# Swapping side chains on a minibinder for an archaeal transcriptional regulator

The target is a winged helix-turn-helix transcriptional regulator from Candidatus Aenigmatarchaeota archaeon.

Target sequence, possibly a single domain: MKVESNFVRVFGDTPINRLWDFLIDTRGLFDFSMTDICEVADISWNTLKRIFPKFVEEGIVKETRKIGRATMYMLNENHPKSAFMINMHKAINMVFAHGGHFKLEVVVKNRNSAPVRLEITKSTLKPLSPKTE

Starting minibinder: MKINTEKVLKLLVAFGKYAMENGGTKEVGKEYMKKNYGEELQEVIEELKQIKNDEAAEYLLEFFEELAKD

Predicted structure:
């Protein structure tokens, strides 16, 4: 059963973002195979085969060992993109830990001649729900 | 004073989405944020400085101060 991710909720439920979420959540804990990623992050094999080699080629993930025919991997936390994504993932979690009962809707507004500016609307935000437990 | 979660998240989303779409590095996102959200960054930094004894506020302050550095 998947755990709902604040990072995926905010940045979008895409295979690349699921992969980042998995890599960051498992950093420093254990290595994994591509099959493990498919199962835990709920990414299809065909999709993972397309995106994962780029992560390996760039050095975002590193090979740790081989077990039989399986190659095991881990996030390379020292890679600049990894460091950036770890910091973003944590910053998002800090916001949700502080005010974690809001739903939010991110609206991207992009005009032809202007830089992208992101707007967050409160139309779907809910206040903290009281619980009797 | 409490964290203004809407302002903070707006800035995090702007920074993260731009950086991820344009190279995936902090440096690209920093330049974008200073150019397009400079005043908002300073407002959030000053608001976070006034919050005491809050781990989330301390982490977020360091995060945004790093973004605002030259």
């Amino acid at each position: 059963m998947k755990v709902e991710s604040n990072f995926v909720r905010v940045f979008g439920d895409t295979p690349i973002n699921r992969l980042w979420d998995f890599l960051i959540d498992t950093r420093g804990l254990f290595d994994f195979s591509m099959t493990d990623i498919c199962e835990v992050a709920d990414i299809s094999w065909n999709t993972l085969k397309r995106i994962f080699p780029k992560f390996v080629e760039e050095g975002i993930v590193k090979e740790t060992r081989k077990i039989g025919r399986a190659t095991m991997y881990m996030l390379n936390e020292n890679h600049p993109k990894s460091a950036f994504m770890i910091n973003m993932h944590k910053a998002i979690n800090m916001v949700f830990a502080h005010g974690g009962h809001f739903k939010l809707e991110v609206v991207v507004k992009n005009r032809n001649s202007a830089p992208v500016r992101l707007e967050i609307t409160k139309s779907t935000l809910k206040p903290l729900s009281p619980k009797t437990e | 004073m409490k964290i203004n979660t809407e302002k903070v998240l707006k800035l995090l989303v702007a920074f993260g989405k731009y950086a991820m779409e344009n190279g995936g590095t902090k440096e690209v996102g920093k330049e974008y944020m200073k150019k397009n959200y400079g005043e908002e960054l300073q407002e959030v930094i000053e608001e976070l400085k006034q919050i005491k004894n809050d781990e989330a506020a301390e982490y977020l302050l360091e995060f945004f101060e790093e973004l605002a550095k030259d």

Nothing here has been measured: all structures and outcomes are computed predictions.

## Round 1: I3A

I3 sits in the binder's opening loop and rests against the target's H98. The predicted consequence of I3A is weakened binding.

Alanine only grazes H98. The binder's I51 picks up that histidine, while its T5 loses the target's V95. A lone methyl group is probably too small for this spot, and I3 stays.

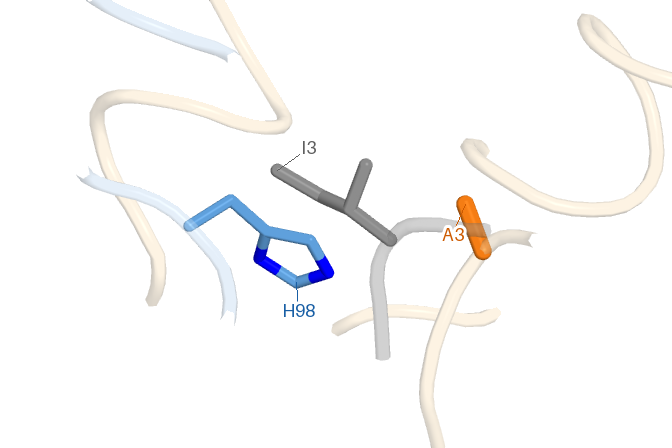
I3A beside the target's H98, with the old side chain in gray, the new one in orange and target residues in blue. These views use one predicted model apiece and draw its polar contacts as dashes; only those that persist from model to model count as bonds in the text.

## Round 2: I3L + V13L

Binder I3 lies against target H98, and V13, in the binder's first helix, skims the target's V10, F11 and I120. Against the best design so far, still the starting sequence, I3L + V13L is predicted to be about equivalent.

L3 keeps the histidine contact, and the longer L13 settles onto V10 and F11 as the binder shifts position. The closer packing brings no evident net gain, and neither swap is kept.

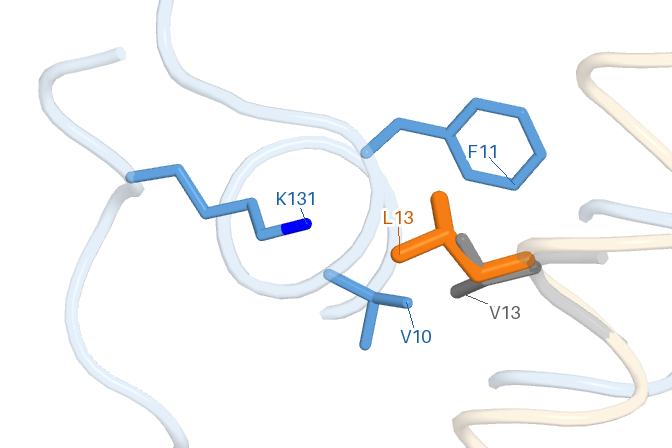
V13L with target V10, F11 and K131, the old binder overlaid on the new pose.

## Round 3: D54N + Y59W

The binder's loop residue D54 hydrogen-bonds to target H98. Y59, in its third helix, lies across the target's K90, A91 and M94 and hydrogen-bonds to the backbone of N87. The D54N + Y59W variant has predicted binding on par with the best design so far.

Both hydrogen bonds disappear, N54 only brushes H98, and binder F63 loses target M88. Tryptophan still covers K90, A91 and M94, so its larger ring may offset the losses. The pair is set aside.

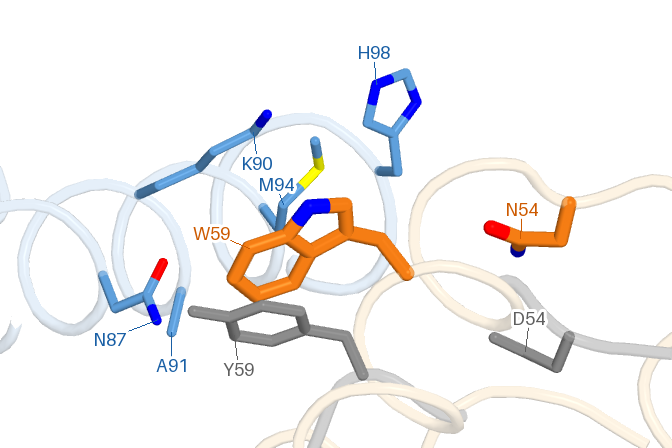
Y59W and D54N with target N87, K90, A91, M94 and H98.

## Round 4: K26V

K26, in the binder's second helix, makes only glancing contact with target F84. In the model, K26V weakens binding.

Yet valine packs against F84, and binder L9 gains target F102, so the contacts don't explain the decline. One possibility is that valine, which branches close to the backbone, suits a helix less well than lysine. K26 stays.

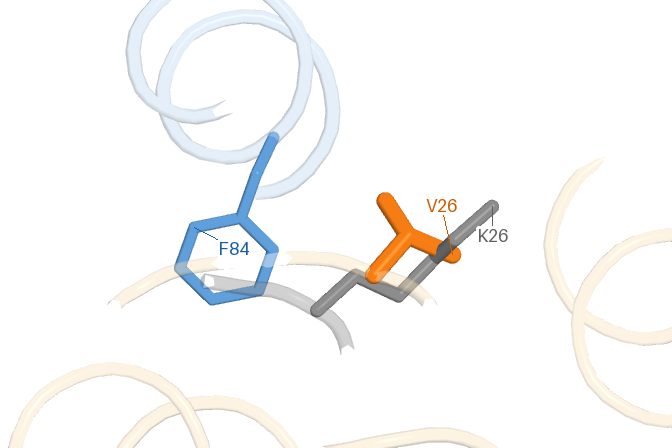
K26V next to the target's F84.

## Round 5: K10Q + A56L

K10, in the binder's first helix, has no consistent partner on the target. A56, in the third, nestles against target M94 and H98. Compared with the best design so far, K10Q + A56L is predicted to bind far more weakly.

The model cannot place this variant with confidence, so there are no reliable new contacts to read. Leucine may be too bulky for alanine's space, but K10Q could also be responsible. Both are dropped.

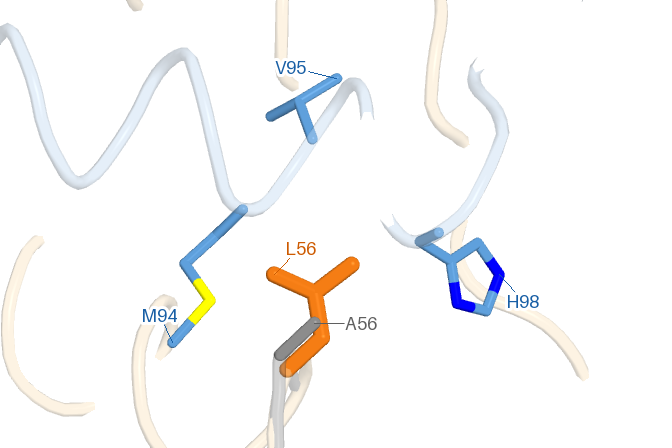
A56L with target M94, V95 and H98, the variant overlaid on the earlier design's pose.

## Round 6: I3V

This swap trims a carbon from the binder isoleucine that leans on target H98. The I3V variant's predicted binding is about level with the best design so far.

Valine just reaches H98 and L104, and the binder moves. Its L9 and V13 gain target V10, and its K17 hydrogen-bonds to the backbone of target F11. Binder T5 loses V95, as it does with alanine, but here the new contacts may compensate. I3 is retained.

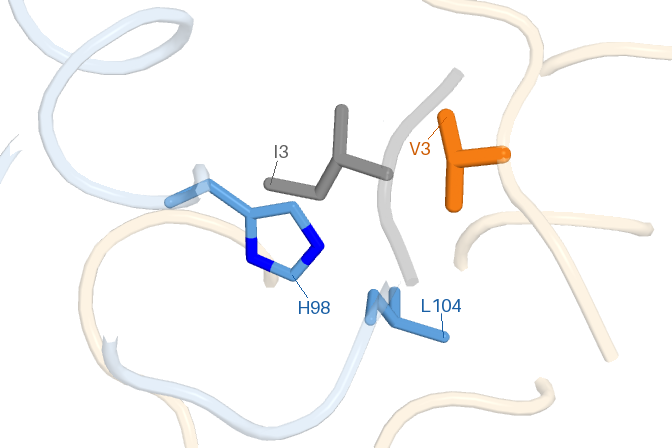
I3V with target H98 and L104, the old binder overlaid on the new pose.

## Round 7: A14D

A14 lies in the binder's first helix and makes no lasting contact with the target. The predicted result of A14D is weaker binding.

Aspartate finds no partner either, so the contacts offer no explanation. It is a poor helix former, and its charge may be unwelcome near the target's greasy L118 and acidic E133. The swap is discarded.

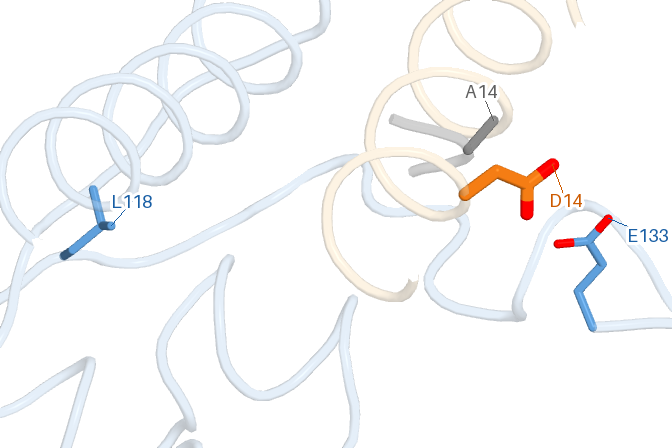
A14D with the target's L118 and E133.

## Round 8: A19M

A19, farther along the binder's first helix, sits against target F84. Next to the best design so far, A19M is predicted to be weaker.

Methionine touches the same ring and gains nothing else. Alanine may already fill the available room, leaving a long, flexible side chain little to add. A19 stays.

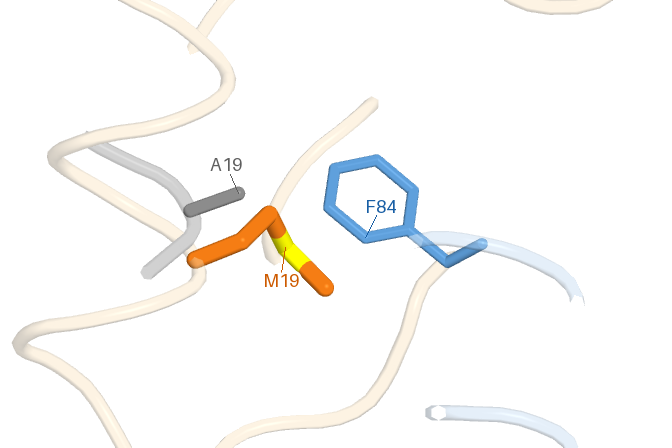
A19M against the target's F84.

## Round 9: K2E + Y59F

K2, in the binder's opening loop, grazes target H98. Binder Y59 covers the target's K90, A91 and M94 and hydrogen-bonds to the N87 backbone. For K2E + Y59F, predicted binding is stronger than for the best design so far.

E2 also just grazes H98. F59 keeps the packing but has no hydroxyl for the hydrogen bond. As with tryptophan in round 3, an aromatic ring seems to be enough here. The contacts don't explain the gain, and neither swap can be credited alone. Both are carried forward.

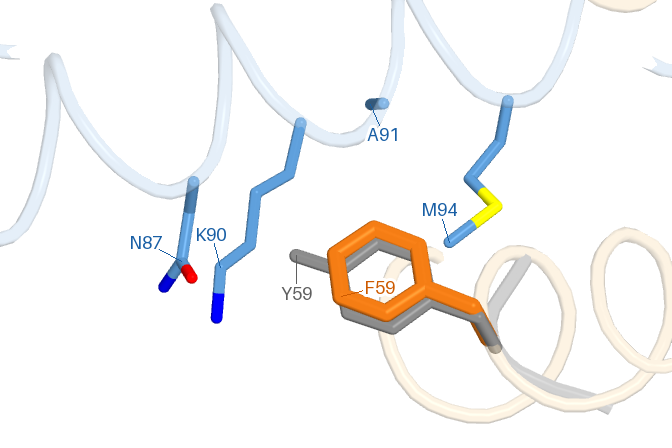
Y59F with target N87, K90, A91 and M94.

## Round 10: E21W + G24A

Binder E21, in the first helix, has no steady partner, while G24, in the following loop, skims the target's P80, K81 and F84. E21W + G24A is predicted to weaken binding sharply.

W21 finds nothing to hold. A24 presses on target K81, F84 and M85, the binder shifts, and its M20 loses F84. The loop may need glycine's small size or flexibility, though the tryptophan could share the blame. Neither is kept.

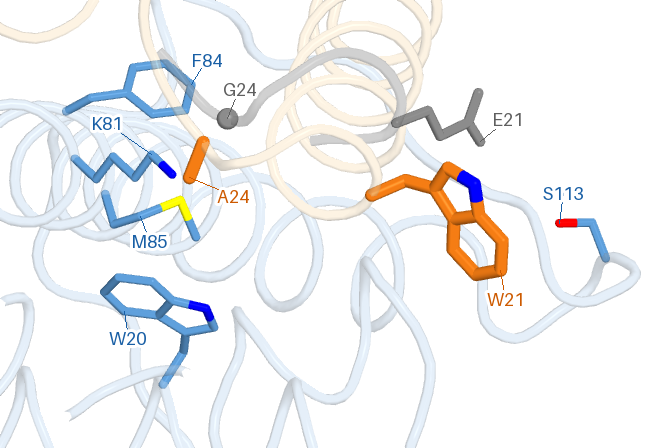
G24A and E21W with target W20, K81, F84, M85 and S113.

## Round 11: I3L + F15V

Binder I3 touches target H98, and F15, in the first helix, spans the target's F84 and M88. Set against the best design so far, I3L + F15V is roughly equivalent in predicted binding.

L3 again holds H98, while V15 reaches only M88. The binder's M20 also loses F84, but its K26, F63 and L67 close in on that ring, which plausibly makes up for the smaller side chain. The pair is not adopted.

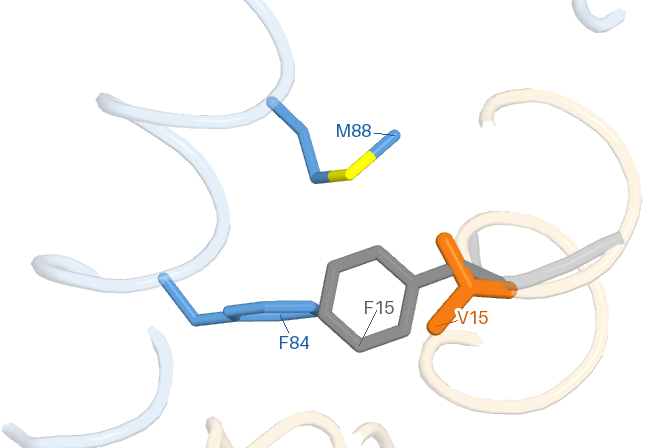
F15V with target F84 and M88, the old binder overlaid on the new pose.

## Round 12: E6D + L9F

Both positions are in the binder's first helix. In the current design, E6 has no stable contact and L9 rests on target I120. The E6D + L9F variant is predicted to bind far more weakly than the best design so far.

D6 remains unpaired. The binder shifts, with F9 against the target's V95, F96, G100 and F102, and T5 against G100. The larger ring may force a poorer arrangement, or aspartate may unsettle the helix. Both swaps are dropped.

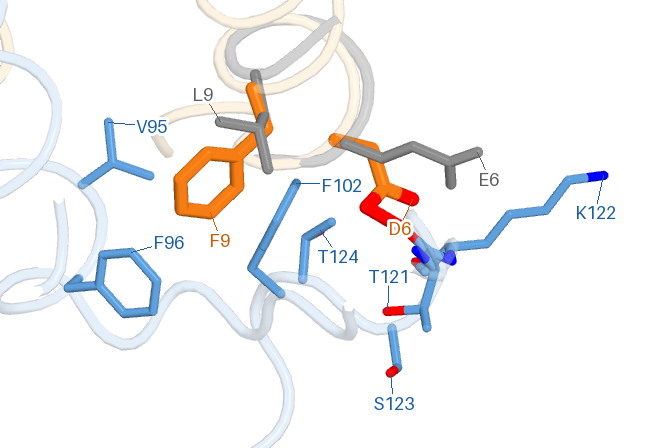
L9F and E6D with target V95, F96, F102, T121, K122, S123 and T124.

## Round 13: Y18M

Y18, in the binder's first helix, has no persistent contact with the target. The computed effect of Y18M is much weaker binding.

The variant has no dependable placement on the target, and no lost contact accounts for that. The tyrosine ring may support the binder's own fold, so a residue that looks idle is not necessarily free to change. Y18 stays.

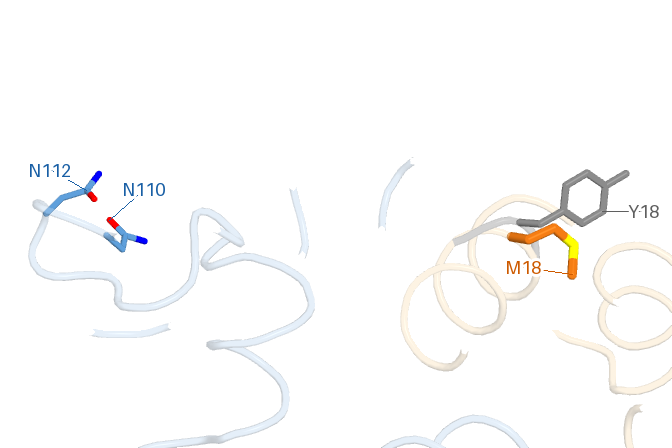
Y18M with the target's N110 and N112.

## Round 14: E6M + A56G

Binder E6 lacks a steady partner, and A56 sits against target M94. Relative to the best design so far, E6M + A56G is predicted to be far weaker.

M6 reaches target F102, and the binder's T5 and D54 gain packing on G99 and H98 respectively, but G56 only brushes M94 and H98. Glycine may loosen both that packing and the third helix. With leucine also faring poorly in round 5, position 56 may need alanine's size, although neither test isolates it. The pair is discarded.

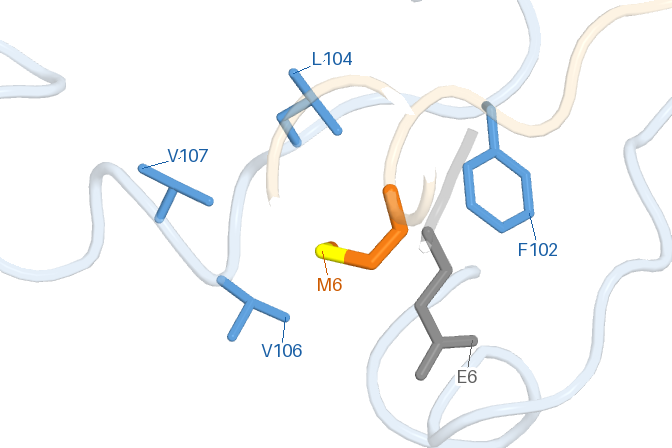
E6M with target F102, L104, V106 and V107.

## Round 15: A14P

A14, in the binder's first helix, still has no regular contact with the target. Predicted binding for the A14P variant is stronger than for the best design so far.

Proline packs against the target's V106 and V108. Binder V13 gains target V106 and V116, and Y18 meets R111. Proline often disrupts helices, but here its nonpolar ring seems to suit the valines of the target's strand and adjoining loop, an advantage the charged aspartate of round 7 lacks. A14P is carried forward.

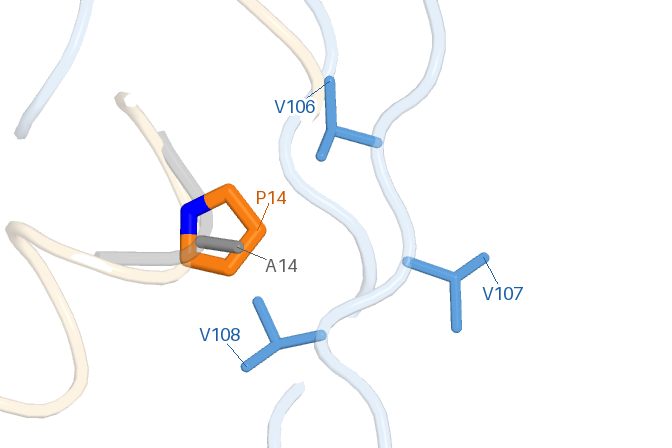
A14P with target V106, V107 and V108.

## Round 16: I3M

Binder I3 continues to rest on target H98. The modelled consequence of I3M is weakened binding.

Methionine keeps that contact, but the first helix changes partners. Binder E6 loses target L104, V13 trades V116 for I120, and P14 loses V106 as it and K17 gain L118. Since leucine and valine are tolerated in earlier designs, a branched side chain may steady this end best. I3 stays.

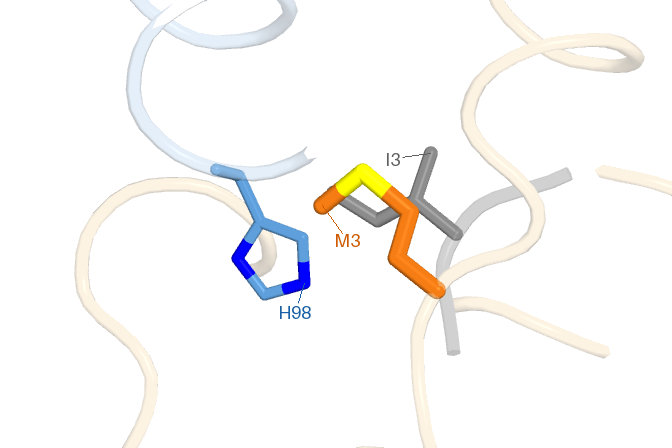
I3M beside the target's H98.

## Round 17: D54A

The binder's D54 both hydrogen-bonds to target H98 and packs against it. Versus the best design so far, D54A is predicted to be weaker.

Alanine lets go of the histidine and the binder shifts. Its L60 gains target M94, but E6, V13 and P14 lose L104, V116 and V106 respectively. Asparagine, tolerated alongside Y59W, also lacks the hydrogen bond, so a polar side chain of this size may matter more than the bond itself. D54 stays.

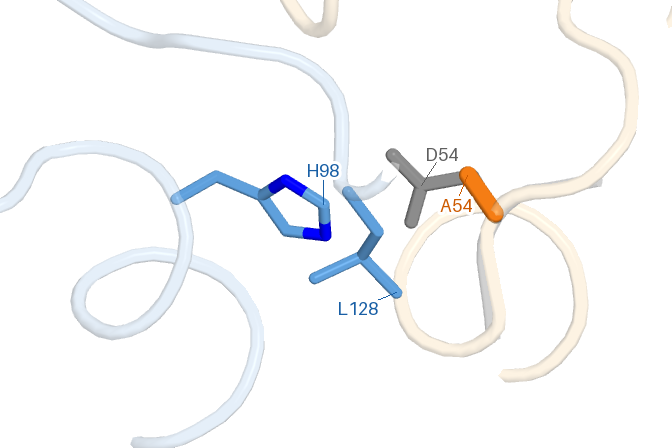
D54A with target H98 and L128, the old binder overlaid on the new pose.

## What this target wants

The best design overall comes from round 15 and carries K2E + Y59F + A14P. Its modelled interface is confident, and it is predicted to bind far better than the starting design.

Final sequence: MEINTEKVLKLLVPFGKYAMENGGTKEVGKEYMKKNYGEELQEVIEELKQIKNDEAAEFLLEFFEELAKD

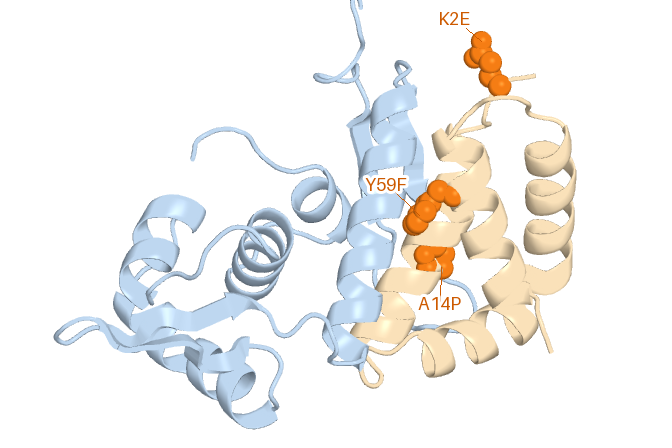
The whole final complex, with the target in pale blue, the binder in pale orange and side chains that differ from the start as orange spheres.

The predictions favor nonpolar cover along the target's helix from F84 to H98. The binder's F15, A19 and M20 gather around F84, while V8, L12, L60 and F63 cover the stretch from N87 to V95. Binder position 59 suits an aromatic ring over K90, A91 and M94, with no apparent need for a hydroxyl. At H98, the preferred partners are a branched hydrophobic residue at binder position 3 and aspartate at 54.

The predictions also favor engaging the target's strands. Binder L9 lies against F102, L104 and L118, V13 against V106 and V116, and proline at 14 against V106 and V108. Polar contacts line the edge, though their contribution is untested: binder E21 and E40 form salt bridges with target R111 and K109, and Y32 and Y37 hydrogen-bond to the K109 backbone.

In the binder, the predictions argue against alanine or methionine at 3, aspartate at 14, methionine at 18 or 19, valine at 26 and alanine at 54. Less certainly, since the evidence comes from paired swaps, they favor keeping E6, L9, K10, E21, G24 and A56. Extra bulk and extra contacts often bring no predicted gain on this surface, so the predictions favor side chains that fit the room available.